# Shaping a minibinder for quinol monooxygenase YgiN

The starting design is a helical minibinder of 92 residues that sits against two neighboring stretches of its target, quinol monooxygenase YgiN from Pelagibacterium. Every structure and change in binding described here is a computational prediction, not an experimental observation.

Target sequence: MILMTARYFIKDGHRDQVLADLSEMAEEIRKFEPGCVSYEVWGSNEHPNQFLLCEVYIDEPAADGHRRTAHFERIIAGRIVPKLERREREFFSKLIG

Starting design: MKTYTKEELRELYHNSAFWKLLGKGAIKKLVKLMRTRGKEITKEEIKLLKKYKKAVEKLYKEYKKENPDKKISMSKFVMKNYAEVKAVLEKQ

The predicted pose of the binder on its target:
């Protein structure tokens, strides 16, 4: 089990569209990526233009493959990334649970 | 959407073919996982998934014959040859 977090710093005025794009992404993941165990999007209470994505994959190849999918290229790379100031990613291994 | 088009089923298999956990019984595991998400996989679609698996296994076996000194798993092979695997699946 691999956890990947992604913090999105969203350009002002684009929050709602990024959220809608992430909703579409979540549906594509459910349909085409059974190796994605959990896909959660959390909004920052202090910073309305920051999201934290918490993504859990069954193994490292599933996490790597997520970035190769057609829906990743179309939605994340093609639509969401241009609406971000930046994003920060980190990978975690489960220690307890 | 409960069912997959032929193209979508190919994409589903391609996105799953490199998982270490899908070794023996891979199609059965894949179908079980998709059913937990409300996606129905028909008997005809299972036959197609098995055909896709056979095609990728054949490609991997040919690679190993041509590269007998290389120790590479099927999952790593699929990942390193993602575009070629896609092309093989499209011919099925």
């Amino acid at each position: 089990m691999i956890l990947m977090t992604a913090r999105y710093f969203i350009k002002d005025g684009h929050r709602d569209q990024v959220l809608a794009d992430l909703s579409e992404m979540a549906e594509e993941i459910r349909k085409f990526e059974p190796g994605c165990v959990s896909y959660e999007v959390w909004g920052s209470n202090e910073h309305p233009n920051q999201f934290l994505l918490c993504e859990v994959y069954i193994d490292e190849p599933a996490a790597d493959g997520h970035r190769r999918t057609a829906h990743f290229e179309r939605i994340i790379a093609g639509r969401i990334v241009p609406k971000l100031e930046r994003r920060e990613r980190e990978f975690f291994s489960k220690l307890i649970g | 959407m409960k069912t997959y088009t032929k193209e979508e089923l190919r994409e589903l298999y391609h996105n799953s073919a490199f998982w270490k956990l899908l070794g023996k019984g891979a199609i059965k595991k894949l179908v079980k996982l998709m059913r937990t998400r409300g996606k129905e996989i028909t008997k005809e679609e299972i036959k197609l998934l098995k055909k896709y698996k056979k095609a990728v296994e054949k490609l991997y076996k040919e690679y190993k014959k041509e590269n007998p000194d290389k120790k590479i798993s099927m999952s790593k092979f699929v990942m390193k040859n993602y575009a070629e695997v896609k092309a093989v699946l499209e011919k099925q």

The first stretch, target residues Ile29 to Cys36, runs from a helix into a loop. Binder Tyr4, Glu8, Glu11 and Leu12 gather around the target's Lys31 and Phe32, while binder Leu30, Leu33 and Met34 cover its Pro34 and binder Arg37 hydrogen-bonds to its backbone. The second stretch, target residues Ile58 to Arg68, meets binder Phe18, Met79 and Tyr82. Binder Trp19 touches both.

## 1. Position 16

Q: What happens on changing the binder's serine 16 to methionine, in its first helix?

A: The variant ranks lower than the start. Ser16 only grazes target Pro34, and the longer methionine finds no lasting partner. Nearby contacts shift: binder Phe18 trades target Pro61 for Arg68, and binder Leu12 loses target Pro34. The added bulk may disturb its neighbors, and serine stays.

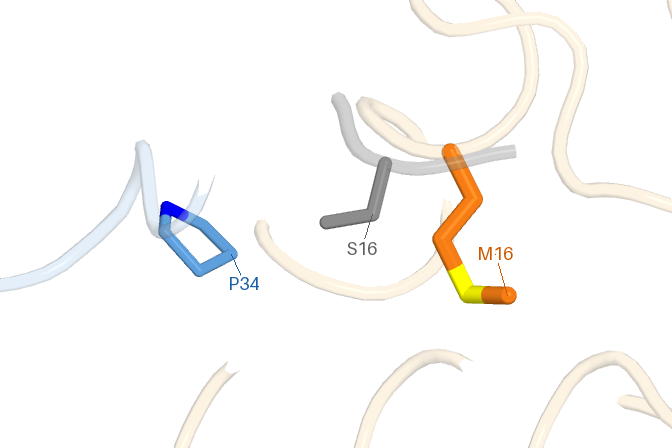
Serine 16 to methionine beside target Pro34, with the old side chain in gray, the new one in orange and the target in blue. In every panel, a dashed line is a polar contact in that particular model; the discussion ignores those that don't recur across predictions.

## 2. Position 79

Q: How does the binder fare with methionine 79 to lysine, in its fourth helix?

A: This is predicted to be severely damaging. Met79 rests against target Pro61, Asp64 and Arg68, whereas the lysine variant cannot be placed reliably on the target. Lysine might have paired with the aspartate, but it also brings positive charge toward the arginine, where a nonpolar side chain probably fits better.

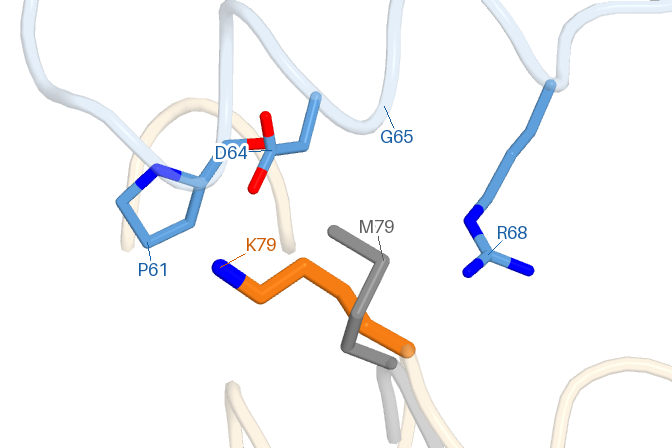
Methionine 79 to lysine, overlaid on the earlier design's pose, with target Pro61, Asp64, Gly65 and Arg68.

## 3. Position 18

Q: What about phenylalanine 18 to methionine, in the binder's first helix?

A: The variant is far less likely to bind, by the model. Phe18 lies over target Pro61 and Gly65, and with methionine no dependable binding arrangement emerges. Glycine leaves a helix surface open, which a flat, rigid ring may cover better than a flexible chain.

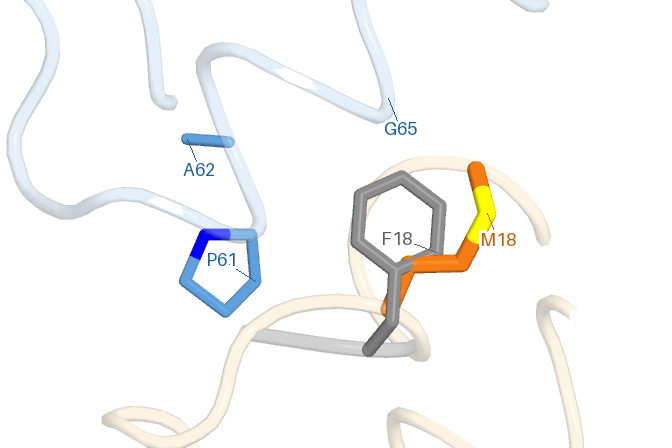
Phenylalanine 18 to methionine, with target Pro61, Ala62 and Gly65.

## 4. Position 19

Q: What follows from changing tryptophan 19 to glycine, in the loop after the binder's first helix?

A: The replacement is predicted to be advantageous, and this becomes the best design so far. Trp19 leans on target Pro34, Gly35 and Ile58, while glycine merely brushes target Ile58, Asp59, Pro61 and Ala62. However, binder Leu21 now reaches target Pro34. Removing the large ring may let the loop settle more comfortably, so a side chain that makes contacts is not necessarily helping. Gly19 is carried forward.

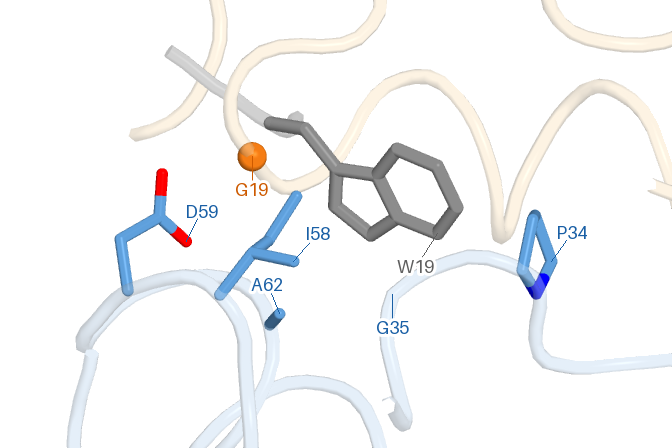
Tryptophan 19 to glycine, with target Pro34, Gly35, Ile58, Asp59 and Ala62.

## 5. Position 4

Q: With Gly19 in place, what is the effect of tyrosine 4 to glutamate, in the binder's opening loop?

A: It ranks far below the best design so far. Tyr4 hydrogen-bonds to the backbone of target Lys31 and nestles against that residue and target Phe32. Glutamate holds no stable contact, and the salt bridge from binder Glu8 to target Lys31 also disappears. New hydrogen bonds elsewhere, to the backbone of target Arg68 and Ala70, apparently do not compensate.

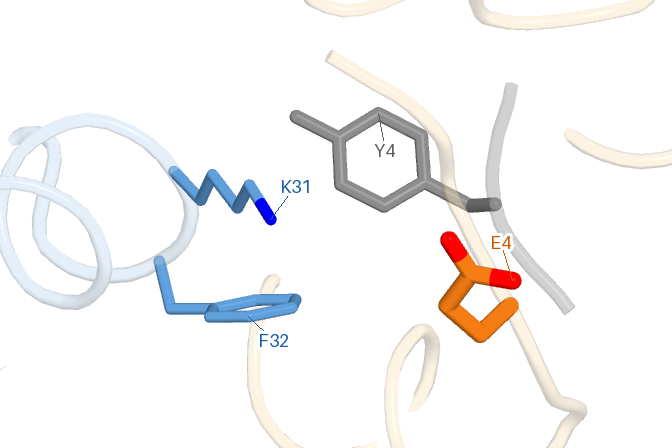
Tyrosine 4 to glutamate, with target Lys31 and Phe32.

## 6. Position 30

Q: How does leucine 30 to arginine, in the binder's second helix, turn out?

A: It is computed to be strongly unfavorable. Leu30 presses against target Pro34, and with arginine the model finds no convincing complex. The proline ring is nonpolar, so it probably offers little to repay the cost of burying a charge.

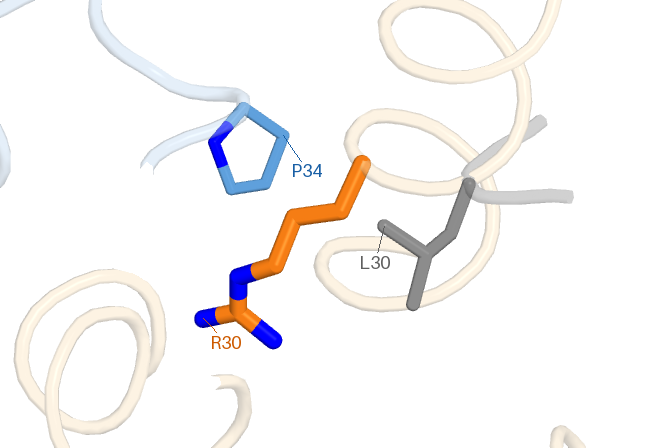
Leucine 30 to arginine, with target Pro34.

## 7. Position 15

Q: What does asparagine 15 to methionine do in the binder's first helix?

A: It is predicted to be tolerated, ranking about level with the best design so far. Asn15 hydrogen-bonds to the backbone of target Phe32; methionine instead lies against target Phe32, Gly65 and Thr69. The new nonpolar contact may roughly offset the lost bond. Asparagine is kept.

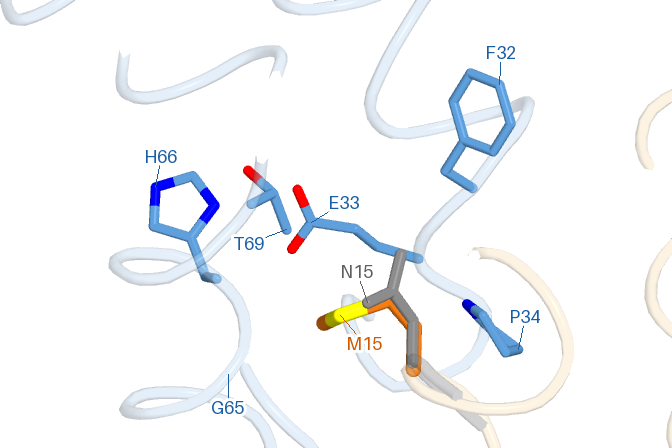
Asparagine 15 to methionine, with target residues including Phe32, Gly65 and Thr69.

## 8. Position 8

Q: What comes of changing glutamate 8 to arginine, also in the binder's first helix?

A: The variant ranks much lower. Glu8 forms a salt bridge with target Lys31. Arginine still touches target Phe32 and pairs with target Glu28 instead, but it sits near the positive charge of target Arg74. Binder Tyr4 and Lys39 also stop resting against target Lys31. Repulsion and looser packing probably outweigh the new salt bridge.

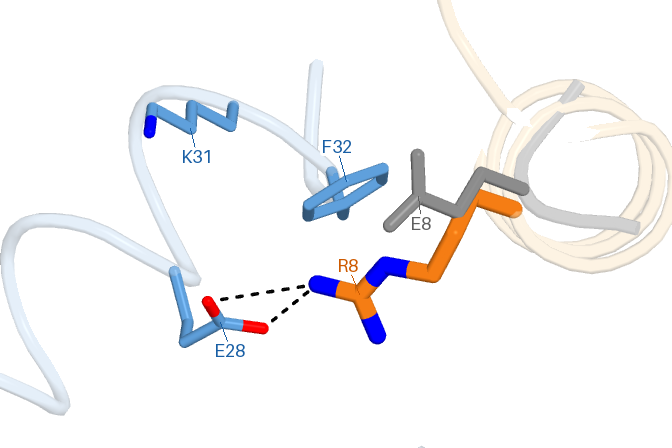
Glutamate 8 to arginine, with target Glu28, Lys31 and Phe32.

## 9. Position 37

Q: Where does arginine 37 to isoleucine, in the binder's second helix, leave the design?

A: By the model, it is much less likely to bind. Arg37 hydrogen-bonds to the backbone of target Ile29, Arg30, Glu33, Pro34 and Cys36, and the isoleucine variant has no trustworthy placement. Backbone carbonyls exposed at the end of a helix suit arginine's positive, hydrogen-donating tip, a role that a hydrocarbon side chain cannot fill.

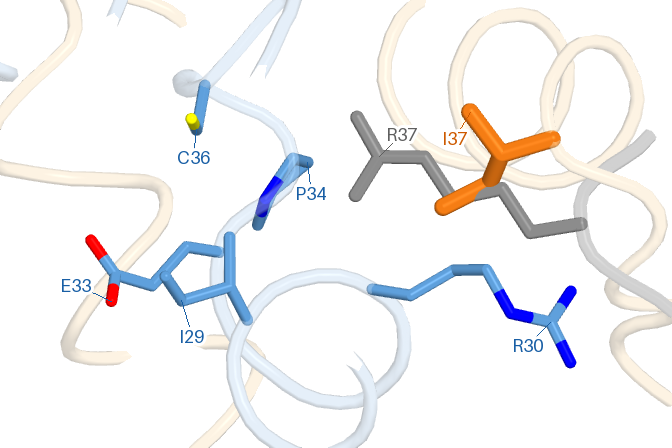
Arginine 37 to isoleucine, with target Ile29, Arg30, Glu33, Pro34 and Cys36.

## 10. Position 33

Q: How does the binder respond to leucine 33 to phenylalanine, in the same helix?

A: The replacement is predicted to be very damaging. Leu33 touches target Pro34, and phenylalanine extends that contact to target Lys31 and Glu33. Meanwhile, binder Met34 loses target Lys31, and the backbone of binder Arg37 loses its hydrogen bond to target Arg30. The ring seems to gain its contacts at its neighbors' expense.

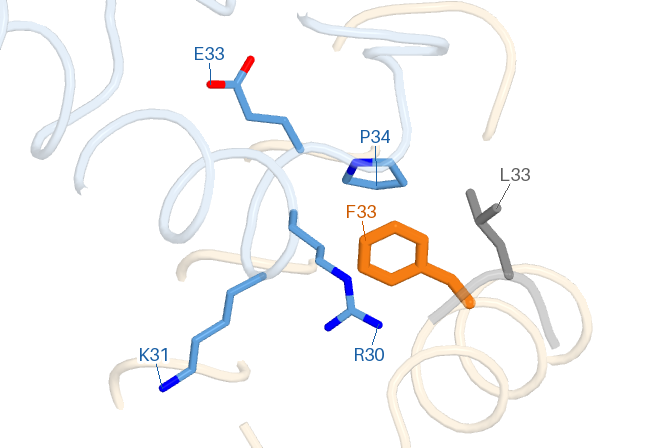
Leucine 33 to phenylalanine, with target Arg30, Lys31, Glu33 and Pro34.

## 11. Position 30

Q: What is the result of leucine 30 to lysine, in the binder's second helix?

A: This variant ranks far lower. Where leucine covers target Pro34, lysine leaves the binder's placement uncertain. It is slimmer than arginine yet fares similarly, which suggests that their shared positive charge is a poor match for this site.

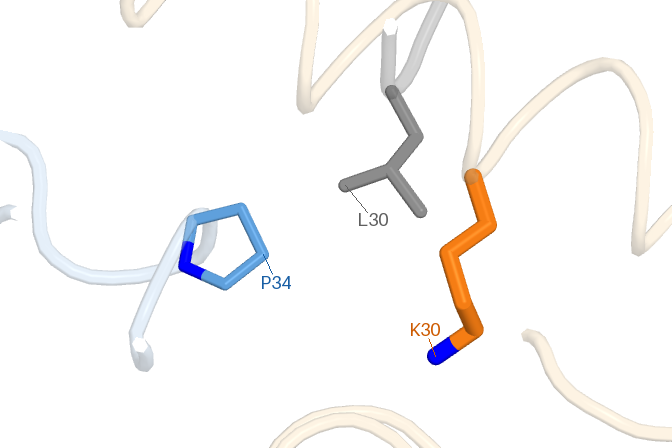
Leucine 30 to lysine, with target Pro34.

## 12. Position 4

Q: What happens with tyrosine 4 to aspartate, in the binder's opening loop?

A: The change is computed to be highly unfavorable. Without tyrosine against target Lys31 and Phe32, the model cannot settle on a complex. Both acidic replacements fare poorly despite the nearby target lysine, so the ring and its reach probably matter more here than charge pairing.

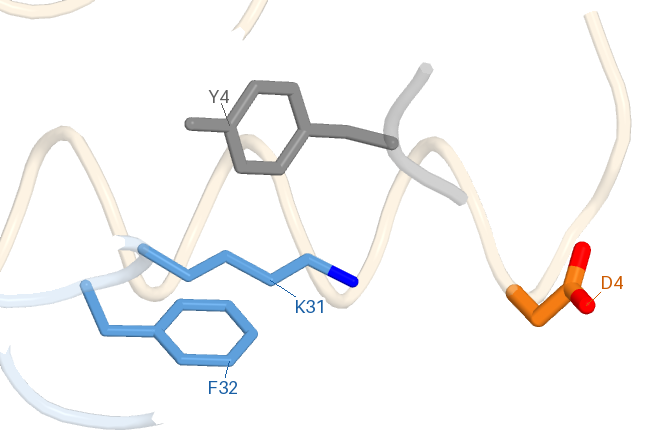
Tyrosine 4 to aspartate, overlaid on the earlier design's pose, with target Lys31 and Phe32.

## 13. Position 75

Q: How does serine 75 to phenylalanine, in the binder's fourth helix, compare?

A: It ranks far below the best design so far. Both side chains touch target Pro61, so the ring adds no partner. Binder Tyr82 loses target Arg68, and binder Arg37 loses its hydrogen bond to the backbone of target Arg30. Changes on both stretches suggest that the bulk nudges the whole binder.

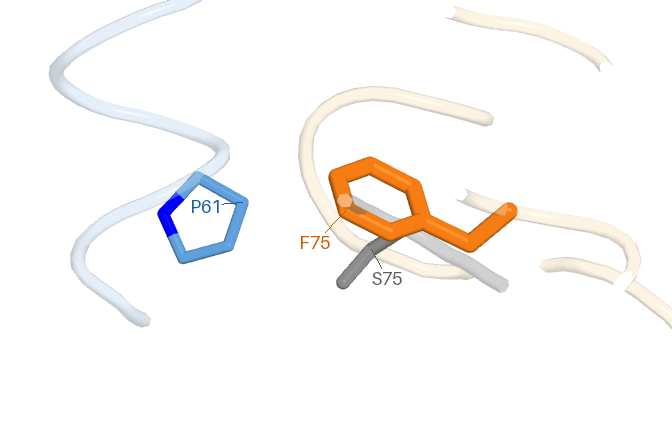
Serine 75 to phenylalanine, with target Pro61.

## 14. Position 34

Q: What about methionine 34 to isoleucine, in the binder's second helix?

A: Binding becomes far less likely, by the model. Met34 reaches target Lys31 and Pro34, but isoleucine keeps no consistent contact, and binder Arg37 loosens its hold on target Arg30. Although both side chains are nonpolar, the shorter, branched one may be unable to span the gap.

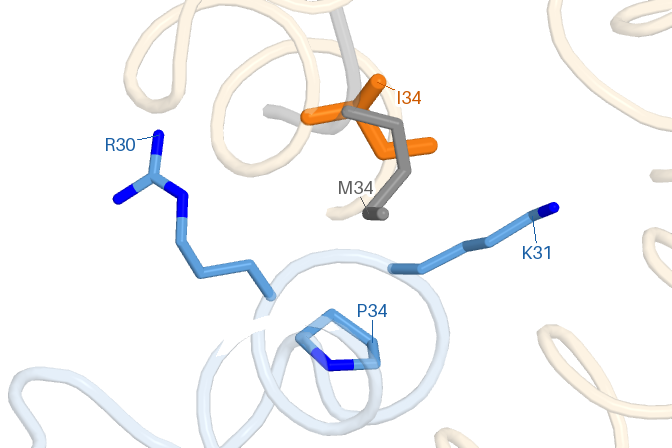
Methionine 34 to isoleucine, with target Arg30, Lys31 and Pro34.

## 15. Position 39

Q: What is the effect of lysine 39 to tyrosine, in the loop after the binder's second helix?

A: The variant ranks higher and becomes the best design so far. Both side chains rest against target Lys31, and binder Arg37 even loses its hydrogen bond to the backbone of target Pro34, so the contacts alone do not explain the gain. One possibility is that tyrosine covers the target lysine's carbon chain without placing a like charge beside it. Tyr39 is carried forward with Gly19.

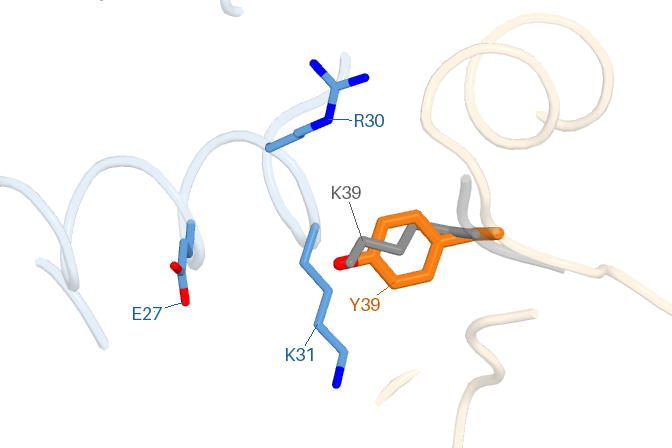
Lysine 39 to tyrosine, with target Glu27, Arg30 and Lys31.

## 16. Position 12

Q: How does leucine 12 to isoleucine fare in the binder's first helix?

A: It is computed to be unfavorable, and leucine stays. Either isomer touches target Phe32 and Pro34. With isoleucine, binder Arg37 regains target Pro34 and binder Leu21 reaches target Ile58, but binder Tyr4 loses target Phe32. Branching nearer the backbone may upset the fit around that ring, though the contacts give no clear answer.

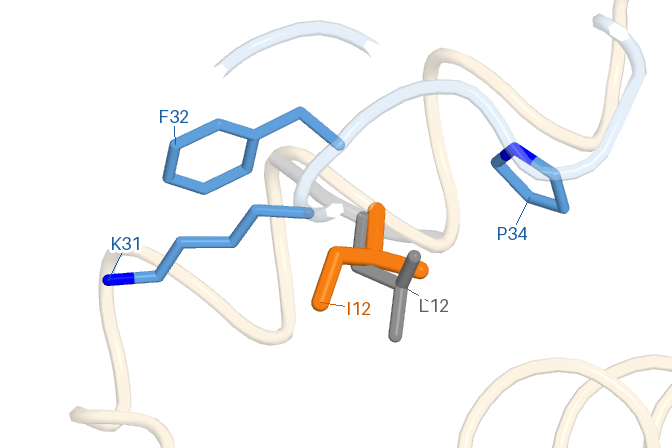
Leucine 12 to isoleucine, with target Lys31, Phe32 and Pro34.

## The best design and what the target favors

The best design overall carries tryptophan 19 to glycine and lysine 39 to tyrosine. It ranks far higher than the start, and its interface is predicted with confidence.

Final design: MKTYTKEELRELYHNSAFGKLLGKGAIKKLVKLMRTRGYEITKEEIKLLKKYKKAVEKLYKEYKKENPDKKISMSKFVMKNYAEVKAVLEKQ

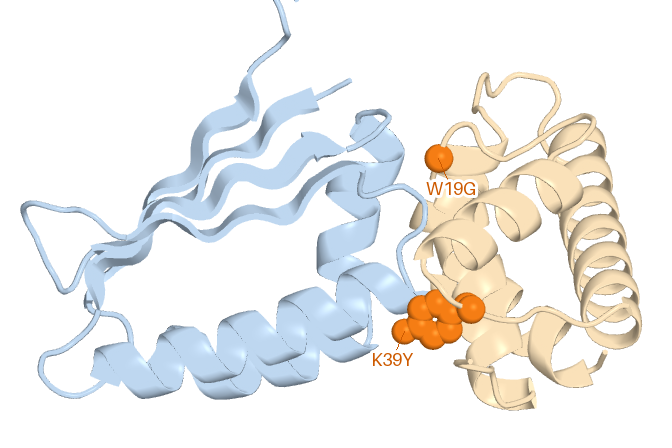
The final complex, with the target in pale blue, the binder in pale orange and the replacements at binder positions 19 and 39 as orange spheres.

The predictions favor a binder that closely encloses the target's Lys31, Phe32 and Pro34. On the binder, that means tyrosine at position 4 for its ring and hydrogen bond, glutamate at 8 for the salt bridge, leucines at 12, 30 and 33, and the long reach of methionine at 34. Arginine at binder position 37 holds the target's exposed backbone. Against the target helix from Pro61 to Arg68, the model prefers aromatic Phe18, small Ser75 and uncharged Met79 on the binder.

In the binder's loops, the predictions favor glycine over tryptophan at 19 and tyrosine over lysine at 39, while helical position 15 accepts asparagine or methionine. They argue against positive charge at binder positions 8, 30 and 79, acids at 4, extra bulk at 16, 33 and 75, and isoleucine at 12, 34 and 37.